# Mutational review of a minibinder against a MogA/MoaB family protein

The target was a MogA/MoaB family molybdenum cofactor biosynthesis protein from Mesoaciditogaceae.

Target sequence: MKVAILTVSDRCSRNEMKDQNVETIKEMISGIGEVVAYEVVPDERELISRQLIFFCDDMKVDLVLTAGGTGFAPRDVTPEATKEIIEKEVPGIPEMMRVSTFFSKTHNSILSRATAGIRKSTLIVNLPGNPNGVREDLEVIMDILPLGISVLGGKPHNHAKLGDGTHDGT

Starting binder sequence: GGASGPEAEANLRKAKRQLLPAVPFFKDLIRRALEDNPGLDDETLEELRRTIIKIIMKIFRKVAYKYNLNDEEADEVVEFMYRRLQ

Predicted complex (target, then binder):
């Protein structure tokens, strides 16, 4: 699959902080896809939405992973920028990320406003800004991403196919 | 890991006690995921169900390790919780 990374950070966009997530995301995704695009934008709704549209509509990537802007801070607007441009919500992904962290790590996961959604043939998933949160959330969803992208890409999954249909899905 | 019998039993109970109240929530997550994808064929729906259950079982194992259980004790927690997802 083709993956785009969008880092949402005022400080990273001004070169005042090194992006601590991009290499981790590249490493973790390498088993299921290739990162073909990487951009950094400030915590500004219009700029986030514009970049998401470009990845989906022009580059036609399969998956966009955003990092940052999902909390309660006044400038945290990544979920709102995402919701503005998606056509379908995918609430199960952020629910599973929050629940995994809640039970295994910290109840503070209930404060995450991360969202996930579909625009055309692209899945967009919001990740937190902190490196440990990025790693933990990606670990949770890695197993579902190949299936989700396959279905989104138009893989035939209807009843017209009646063969034994055996899959090694362990 | 692999504490003495009483300590291991206490830690097993703590892990199960934390997870048991979440069983209805996990069952609802599975149900909603399948209902939100009604156009998928039965084979793909079963693959989706298995994948979500696999993710949930990884969460159970992480909780077990949080309570200092070893791999065999974590397997017991995971199996106990899996049966309750049925």
């Amino acid at each position: 699959m083709k993956v785009a990374i969008l880092t949402v950070s005022d400080r990273c966009s001004r070169n005042e902080m090194k992006d601590q997530n991009v290499e981790t995301i590249k490493e973790m995704i390498s088993g299921i896809g290739e990162v073909v695009a990487y951009e950094v934008v400030p915590d500004e709704r219009e700029l986030i939405s514009r970049q998401l549209i470009f990845f989906c509509d022009d580059m036609k990537v399969d998956l966009v992973l955003t990092a940052g802007g999902t909390g309660f801070a006044p400038r945290d607007v990544t979920p709102e920028a995402t919701k503005e441009i998606i056509e379908k919500e995918v609430p199960g992904i952020p629910e599973m990320m929050r629940v995994s962290t809640f039970f295994s790590k910290t109840h503070n996961s209930i404060l995450s406003r991360a969202t996930a959604g579909i625009r055309k043939s692209t899945l967009i998933v919001n990740l937190p800004g902190n490196p440990n949160g990025v790693r933990e959330d990606l670990e949770v969803i890695m197993d579902i991403l190949p299936l989700g992208i396959s279905v989104l890409g138009g893989k035939p999954h209807n009843h017209a196919k009646l063969g034994d249909g055996t899959h090694d899905g362990t | 890991g692999g504490a003495s019998g009483p300590e291991a039993e206490a830690n097993l109970r703590k892990a199960k006690r934390q997870l048991l109240p979440a069983v209805p929530f996990f069952k609802d997550l599975i149900r909603r995921a399948l209902e939100d994808n009604p156009g998928l064929d039965d084979e793909t729906l079963e693959e989706l169900r298995r994948t979500i259950i696999k993710i949930i079982m990884k969460i159970f194992r992480k909780v077990a390790y949080k309570y200092n259980l070893n791999d065999e004790e974590a397997d017991e927690v995971v199996e106990f919780m899996y049966r309750r997802l049925q």

All structures and effects on binding described here were computational predictions, not laboratory measurements.

1. The binder mutations F26M, K54D and I59V ranked about level with the starting design, which remained the reference. In a shifted pose, Met26 in helix 1 lay against target Met96, whereas Phe26 had met Val99. In helix 2, Val59 kept target Ser100 and added Met96. Asp54 lost the lysine's contact with target Asp143, as like charges might, and binder Gln18 left target Phe103. Gains and losses may have cancelled.

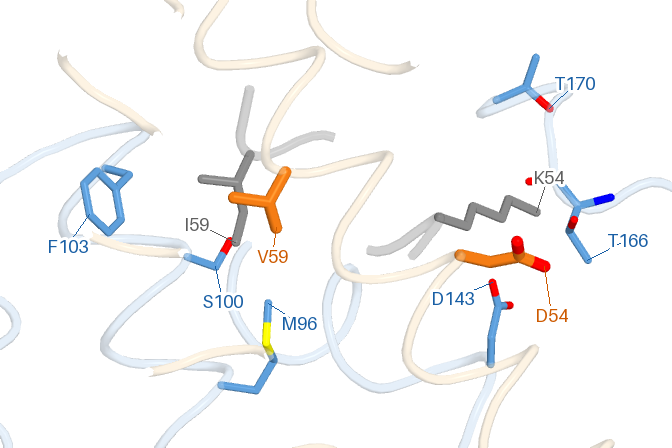
I59V and K54D, with old side chains in gray, new ones in orange, and target residues including Met96, Ser100, Phe103 and Asp143 in blue. The close-ups each come from a single predicted structure, whose polar contacts are dashed; the text follows the consensus of the predictions, so the two can differ.

2. T44N with V63Q ranked far lower. In helix 2, Thr44 had hydrogen-bonded to target His157 and Val63 had rested on target Phe103. The mutant could not be placed reliably, so its contacts were unknown. A polar glutamine may have suited the aromatic ring poorly, although neither mutation was tested alone.

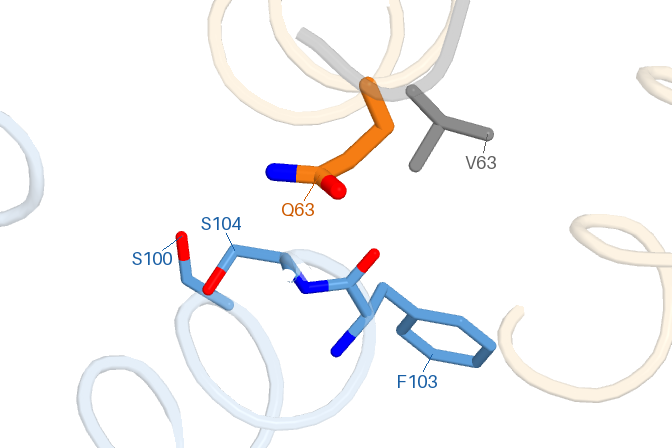
V63Q beside target Ser100, Phe103 and Ser104.

3. Q18E and L29F, both in helix 1, were predicted to stabilize the complex greatly, and this design became the reference. Glu18 kept the glutamine's contact with target Phe103. Leu29 had reached only target Met96, while Phe29 covered Gly92, Glu95 and Met96. Glycine leaves room on a helix surface, and filling it with a flat ring plausibly outweighed the loss of packing between binder Ile56 and target Met96. The paired change left each mutation's share unresolved.

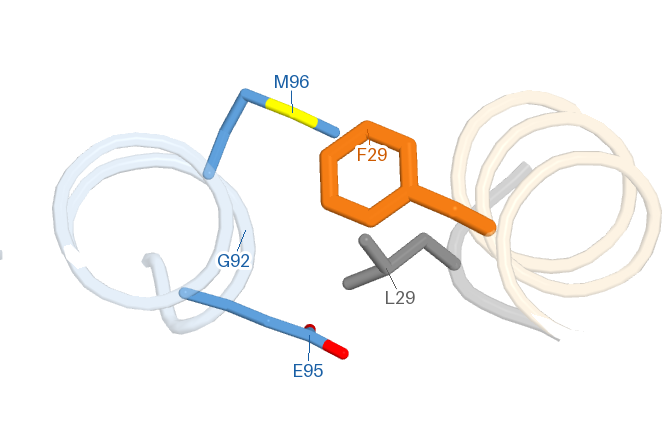
L29F with target Gly92, Glu95 and Met96.

4. The design carrying F25T and I59M was inferior by the score. Phe25 in helix 1 had spanned target Glu95 and Val99, but the small threonine held neither, and binder Phe26 also lost Val99. Met59 kept target Ser100 while trading Met96 for Phe103, and binder Val63 gained target Ser104. These additions apparently did not replace the lost aromatic packing.

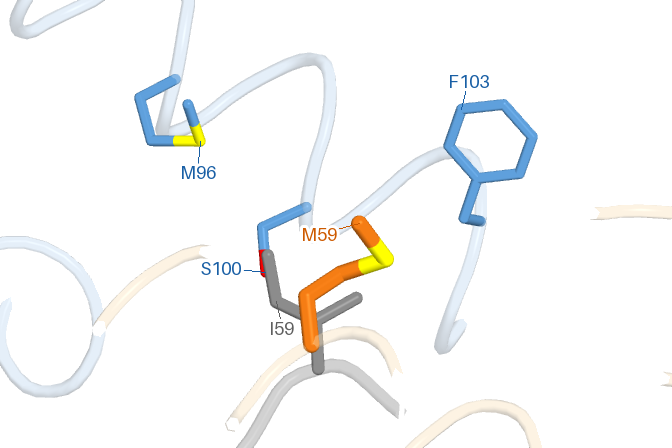
I59M among target Met96, Ser100 and Phe103.

5. E18Y, F25Y and K66P together ranked lower. Tyr18 added target Phe102 to Phe103, Tyr25 hydrogen-bonded to target Glu95, and binder Tyr65 reached target Lys105. However, Lys66 had bonded to the backbone of target Phe103 and leaned on Ser104, whereas Pro66 only grazed Phe103. Binder Ala22 also lost target Phe103, and binder Ile55 and Ile59 lost target Met96. Proline may have distorted helix 2 enough to offset the new contacts.

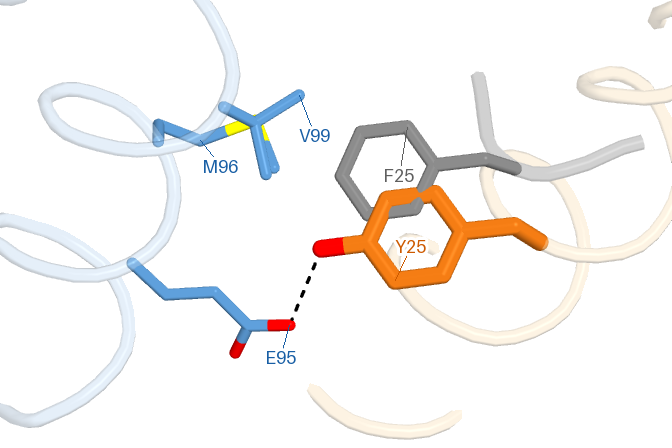
F25Y next to target Glu95, Met96 and Val99.

6. F25L, E47A and I59F were predicted to destabilize the complex severely. Leu25 held neither target Glu95 nor Val99. In helix 2, Ala47 gave up the glutamate's salt bridge to target Lys155 and most of its contact with Leu147. Phe59 left target Met96 and lay across Ser100, Phe103 and Ser104. The binder shifted, perhaps to accommodate that bulkier ring after losing its hold elsewhere.

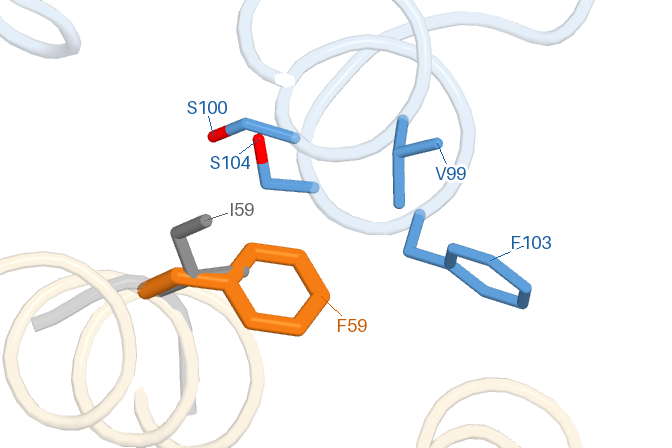
I59F near target Val99, Ser100, Phe103 and Ser104, with the old binder superimposed on the new pose.

7. E9A and A10E left the ranking essentially unchanged and were not kept. Both sat early in helix 1 and had no lasting contact with the target before or after, so moving a negative charge by one position probably mattered little.

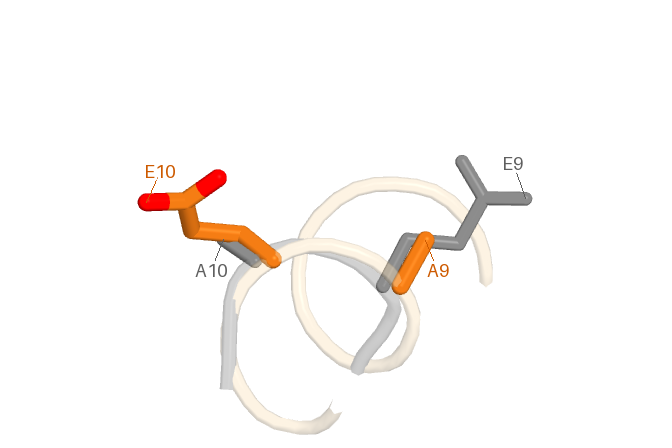
E9A and A10E, with no target residue near enough to show.

8. A8V with E9A was comparable to the reference by the score and was also set aside. Neither the old nor the new side chains engaged the target, again suggesting a tolerant stretch of helix 1.

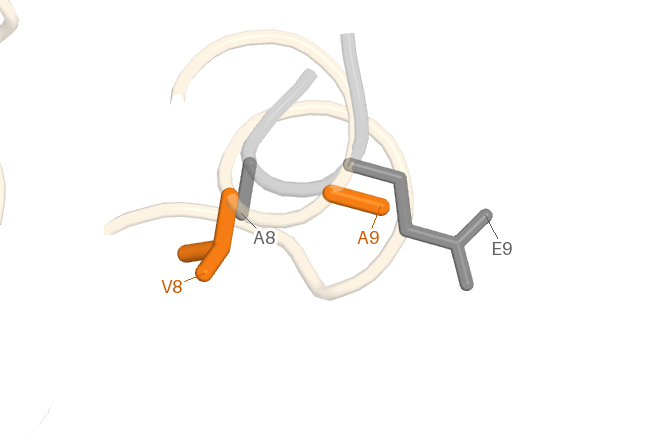
A8V and E9A, with no target residue in drawing range.

9. Combining F26I, L48E and I56T gave a design that ranked far lower. Phe26 had contacted target Val99 and Phe103, Leu48 in helix 2 had met target Leu147, and Ile56 had brushed target Met96. No dependable binding arrangement emerged for the mutant. Placing a charge against a leucine while shrinking two other hydrophobic side chains could have harmed the interface or the binder's fold.

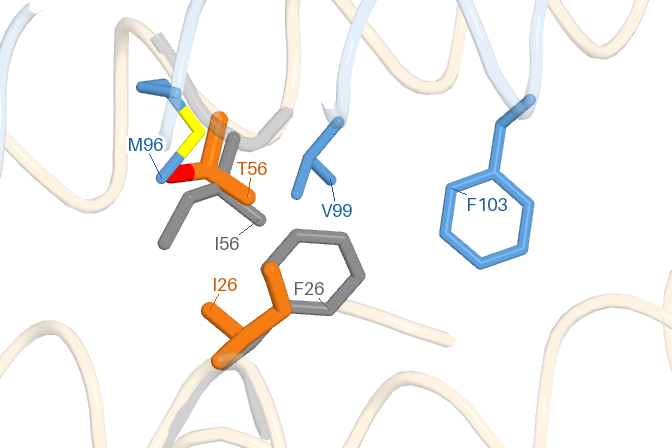
F26I and I56T overlaid on the earlier pose, with target Met96, Val99 and Phe103.

10. E18A, R32G and I55L were far inferior by the score. Ala18 scarcely reached target Phe103, and Gly32 removed the arginine's salt bridge to target Glu95. The pose moved, and binder Phe25 and Phe29 lost that glutamate too, although Leu55 kept target Met96 and added Val140. Losing the charge pair and introducing a flexible glycine may have loosened helix 1.

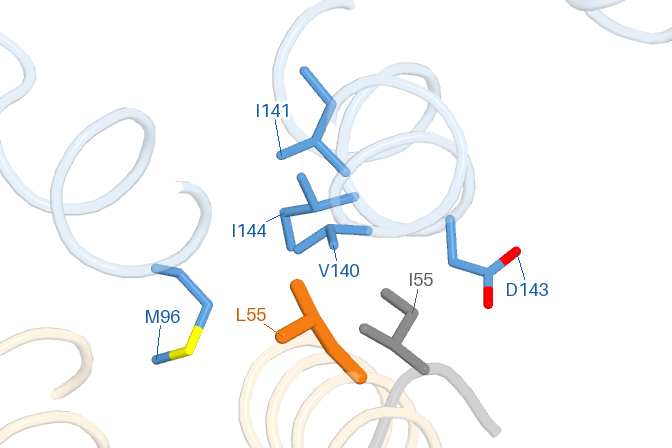
I55L with target Met96, Val140, Ile141, Asp143 and Ile144.

11. L12K and E73Q were predicted to leave the stability of the complex about the same, and the reference stood. Position 12 in helix 1 and position 73 in helix 3 made no persistent target contact in either form, consistent with their tolerance of altered charge.

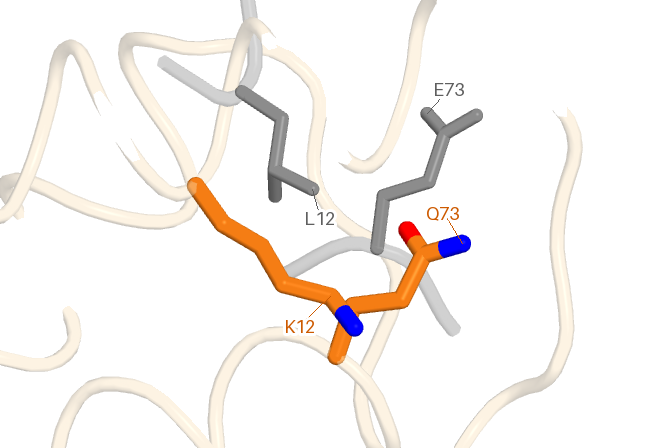
L12K and E73Q, with no target residue close by.

12. E18P, D36H and D41F ranked far below the reference. Glu18 had rested against target Phe103, Asp36 had no regular partner on the target, and Asp41 in the binder's loop had only skimmed target Pro156. The mutant's placement was too uncertain to interpret. A proline within helix 1 was a plausible cause, though the other mutations could not be excluded.

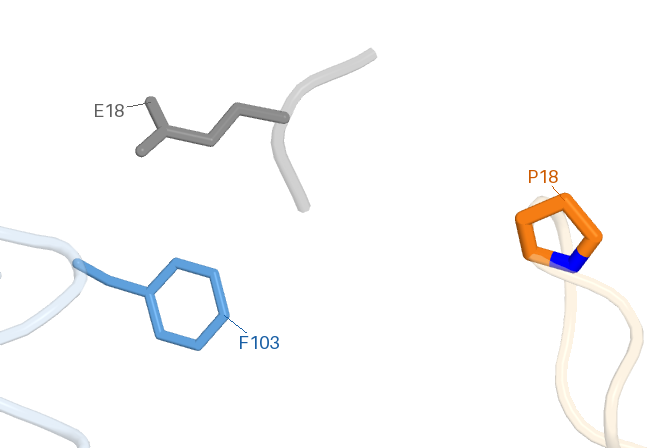
E18P beside target Phe103, with the variant superimposed on the earlier pose.

13. For F26L, D41N and L48K, the prediction was a strongly destabilized complex. No reliable pose showed what replaced the packing of Phe26 on target Val99 and Phe103, or of Leu48 on target Leu147. As in design 9, a charge at binder position 48 accompanied loss of the ring at 26, suggesting that at least one of these hydrophobic residues was important.

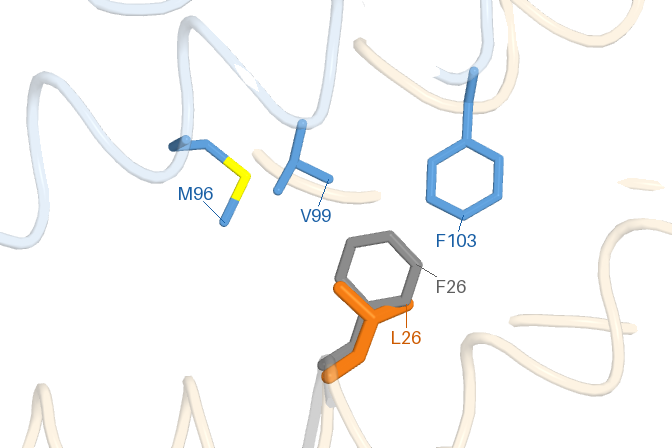
F26L placed on the earlier pose, near target Met96, Val99 and Phe103.

14. F25D with K54R was much inferior by the score. Arg54 preserved the lysine's salt bridge to target Asp143, though not its packing, while Asp25 lost target Glu95 and Val99. F25D seemed the likelier cause, since it removed a ring and put an acid near a target glutamate.

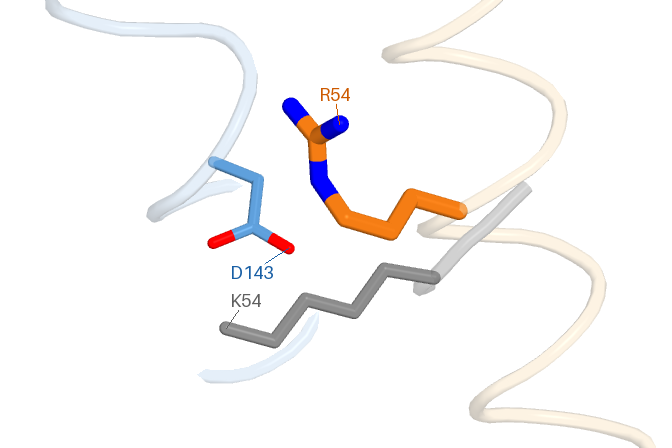
K54R and target Asp143.

15. A8V, E18S and M57K ranked higher, and all three were carried into the new reference. Positions 8 and 57 had no sustained target contact before or after, and Ser18 touched target Phe103 more lightly than Glu18 had. Binder Val63 gained target Ser104, but binder Ile55 lost target Met96 and binder Lys62 lost its salt bridge to target Glu139. These contacts did not explain the gain.

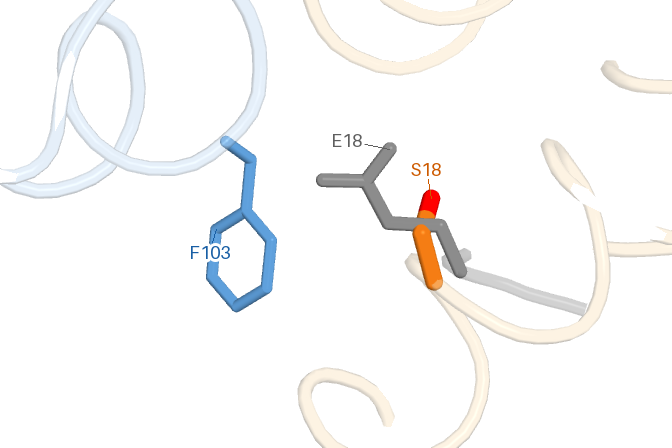
E18S alongside target Phe103.

16. S18L, F25Y and K66L were predicted to destabilize the complex. Leu18 restored packing on target Phe103, and Tyr25 added a hydrogen bond to target Glu95. Leu66 met target Ser104 and Lys105 but could not reproduce the lysine's bond to the Phe103 backbone. Binder Phe26 and Val63 lost target Met96 and Ser104, respectively. The missing backbone bond may have mattered here and in design 5, but both also carried Tyr25 and a larger residue at 18.

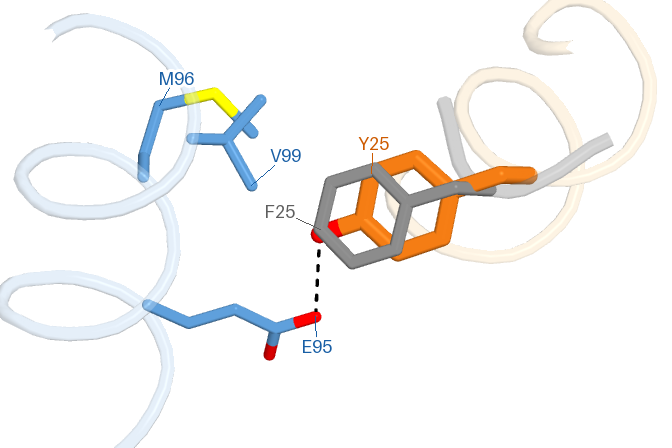
F25Y with target Glu95, Met96 and Val99.

17. F26L, D41L and K58T ranked much lower. Phe26 had covered target Met96 and Val99, while Leu26 made only glancing contact with Met96. Thr58 in helix 2 lost the lysine's salt bridge to target Asp143, and position 41 stayed unengaged. Binder Phe25 and Phe29 also lost target Glu95. Binder Lys62 regained its bridge to target Glu139, apparently too little to compensate.

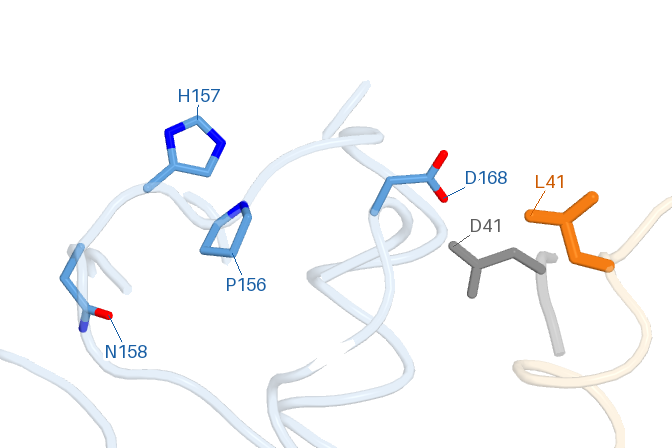
D41L near target Pro156, His157, Asn158 and Asp168.

Design 15 was the best overall and ranked far higher than the start, with a confidently predicted interface. Its net mutations were A8V, Q18S, L29F and M57K.

Final binder sequence: GGASGPEVEANLRKAKRSLLPAVPFFKDFIRRALEDNPGLDDETLEELRRTIIKIIKKIFRKVAYKYNLNDEEADEVVEFMYRRLQ

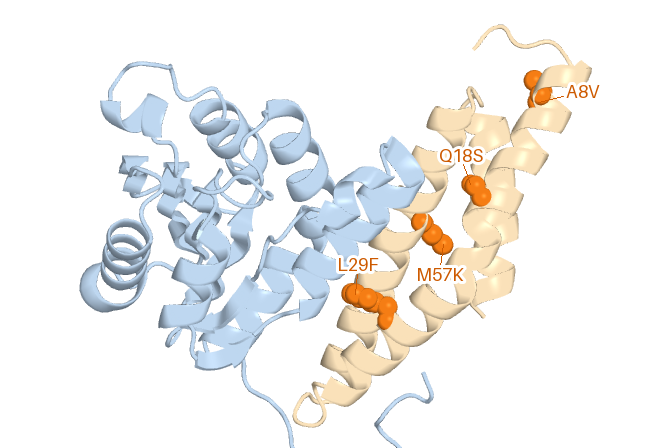
The final complex, with the target in pale blue, the binder in pale orange and side chains that differ from the start as orange spheres.

The predictions favored an aromatic face on binder helix 1, with Phe25, Phe26 and Phe29 covering target Gly92, Glu95, Met96 and Val99. Nonpolar binder Leu19, Ala22 and Val63 gathered around target Phe103, and medium-sized Ile59 met target Met96 and Ser100. At a second patch, binder Leu40 met target Val151, binder Glu47 and Leu48 met target Leu147, and binder Thr51 met target Asp143 and Ile144. Basic binder residues supplied the polar links: Arg32 to target Glu95, Lys54 and Lys58 to target Asp143, and Lys66 to the backbone of target Phe103.

Because mutations always came in groups, the cautions for single positions remain inferences. The predictions favored keeping phenylalanine at binder position 25 and the basic residues at 32, 58 and 66, while Met26, Asp54 and Val59 were tolerated together in the starting design. They disfavored designs with leucine or isoleucine at 26, a charge at 48, methionine or phenylalanine at 59, glutamine at 63, or proline in either contacting helix.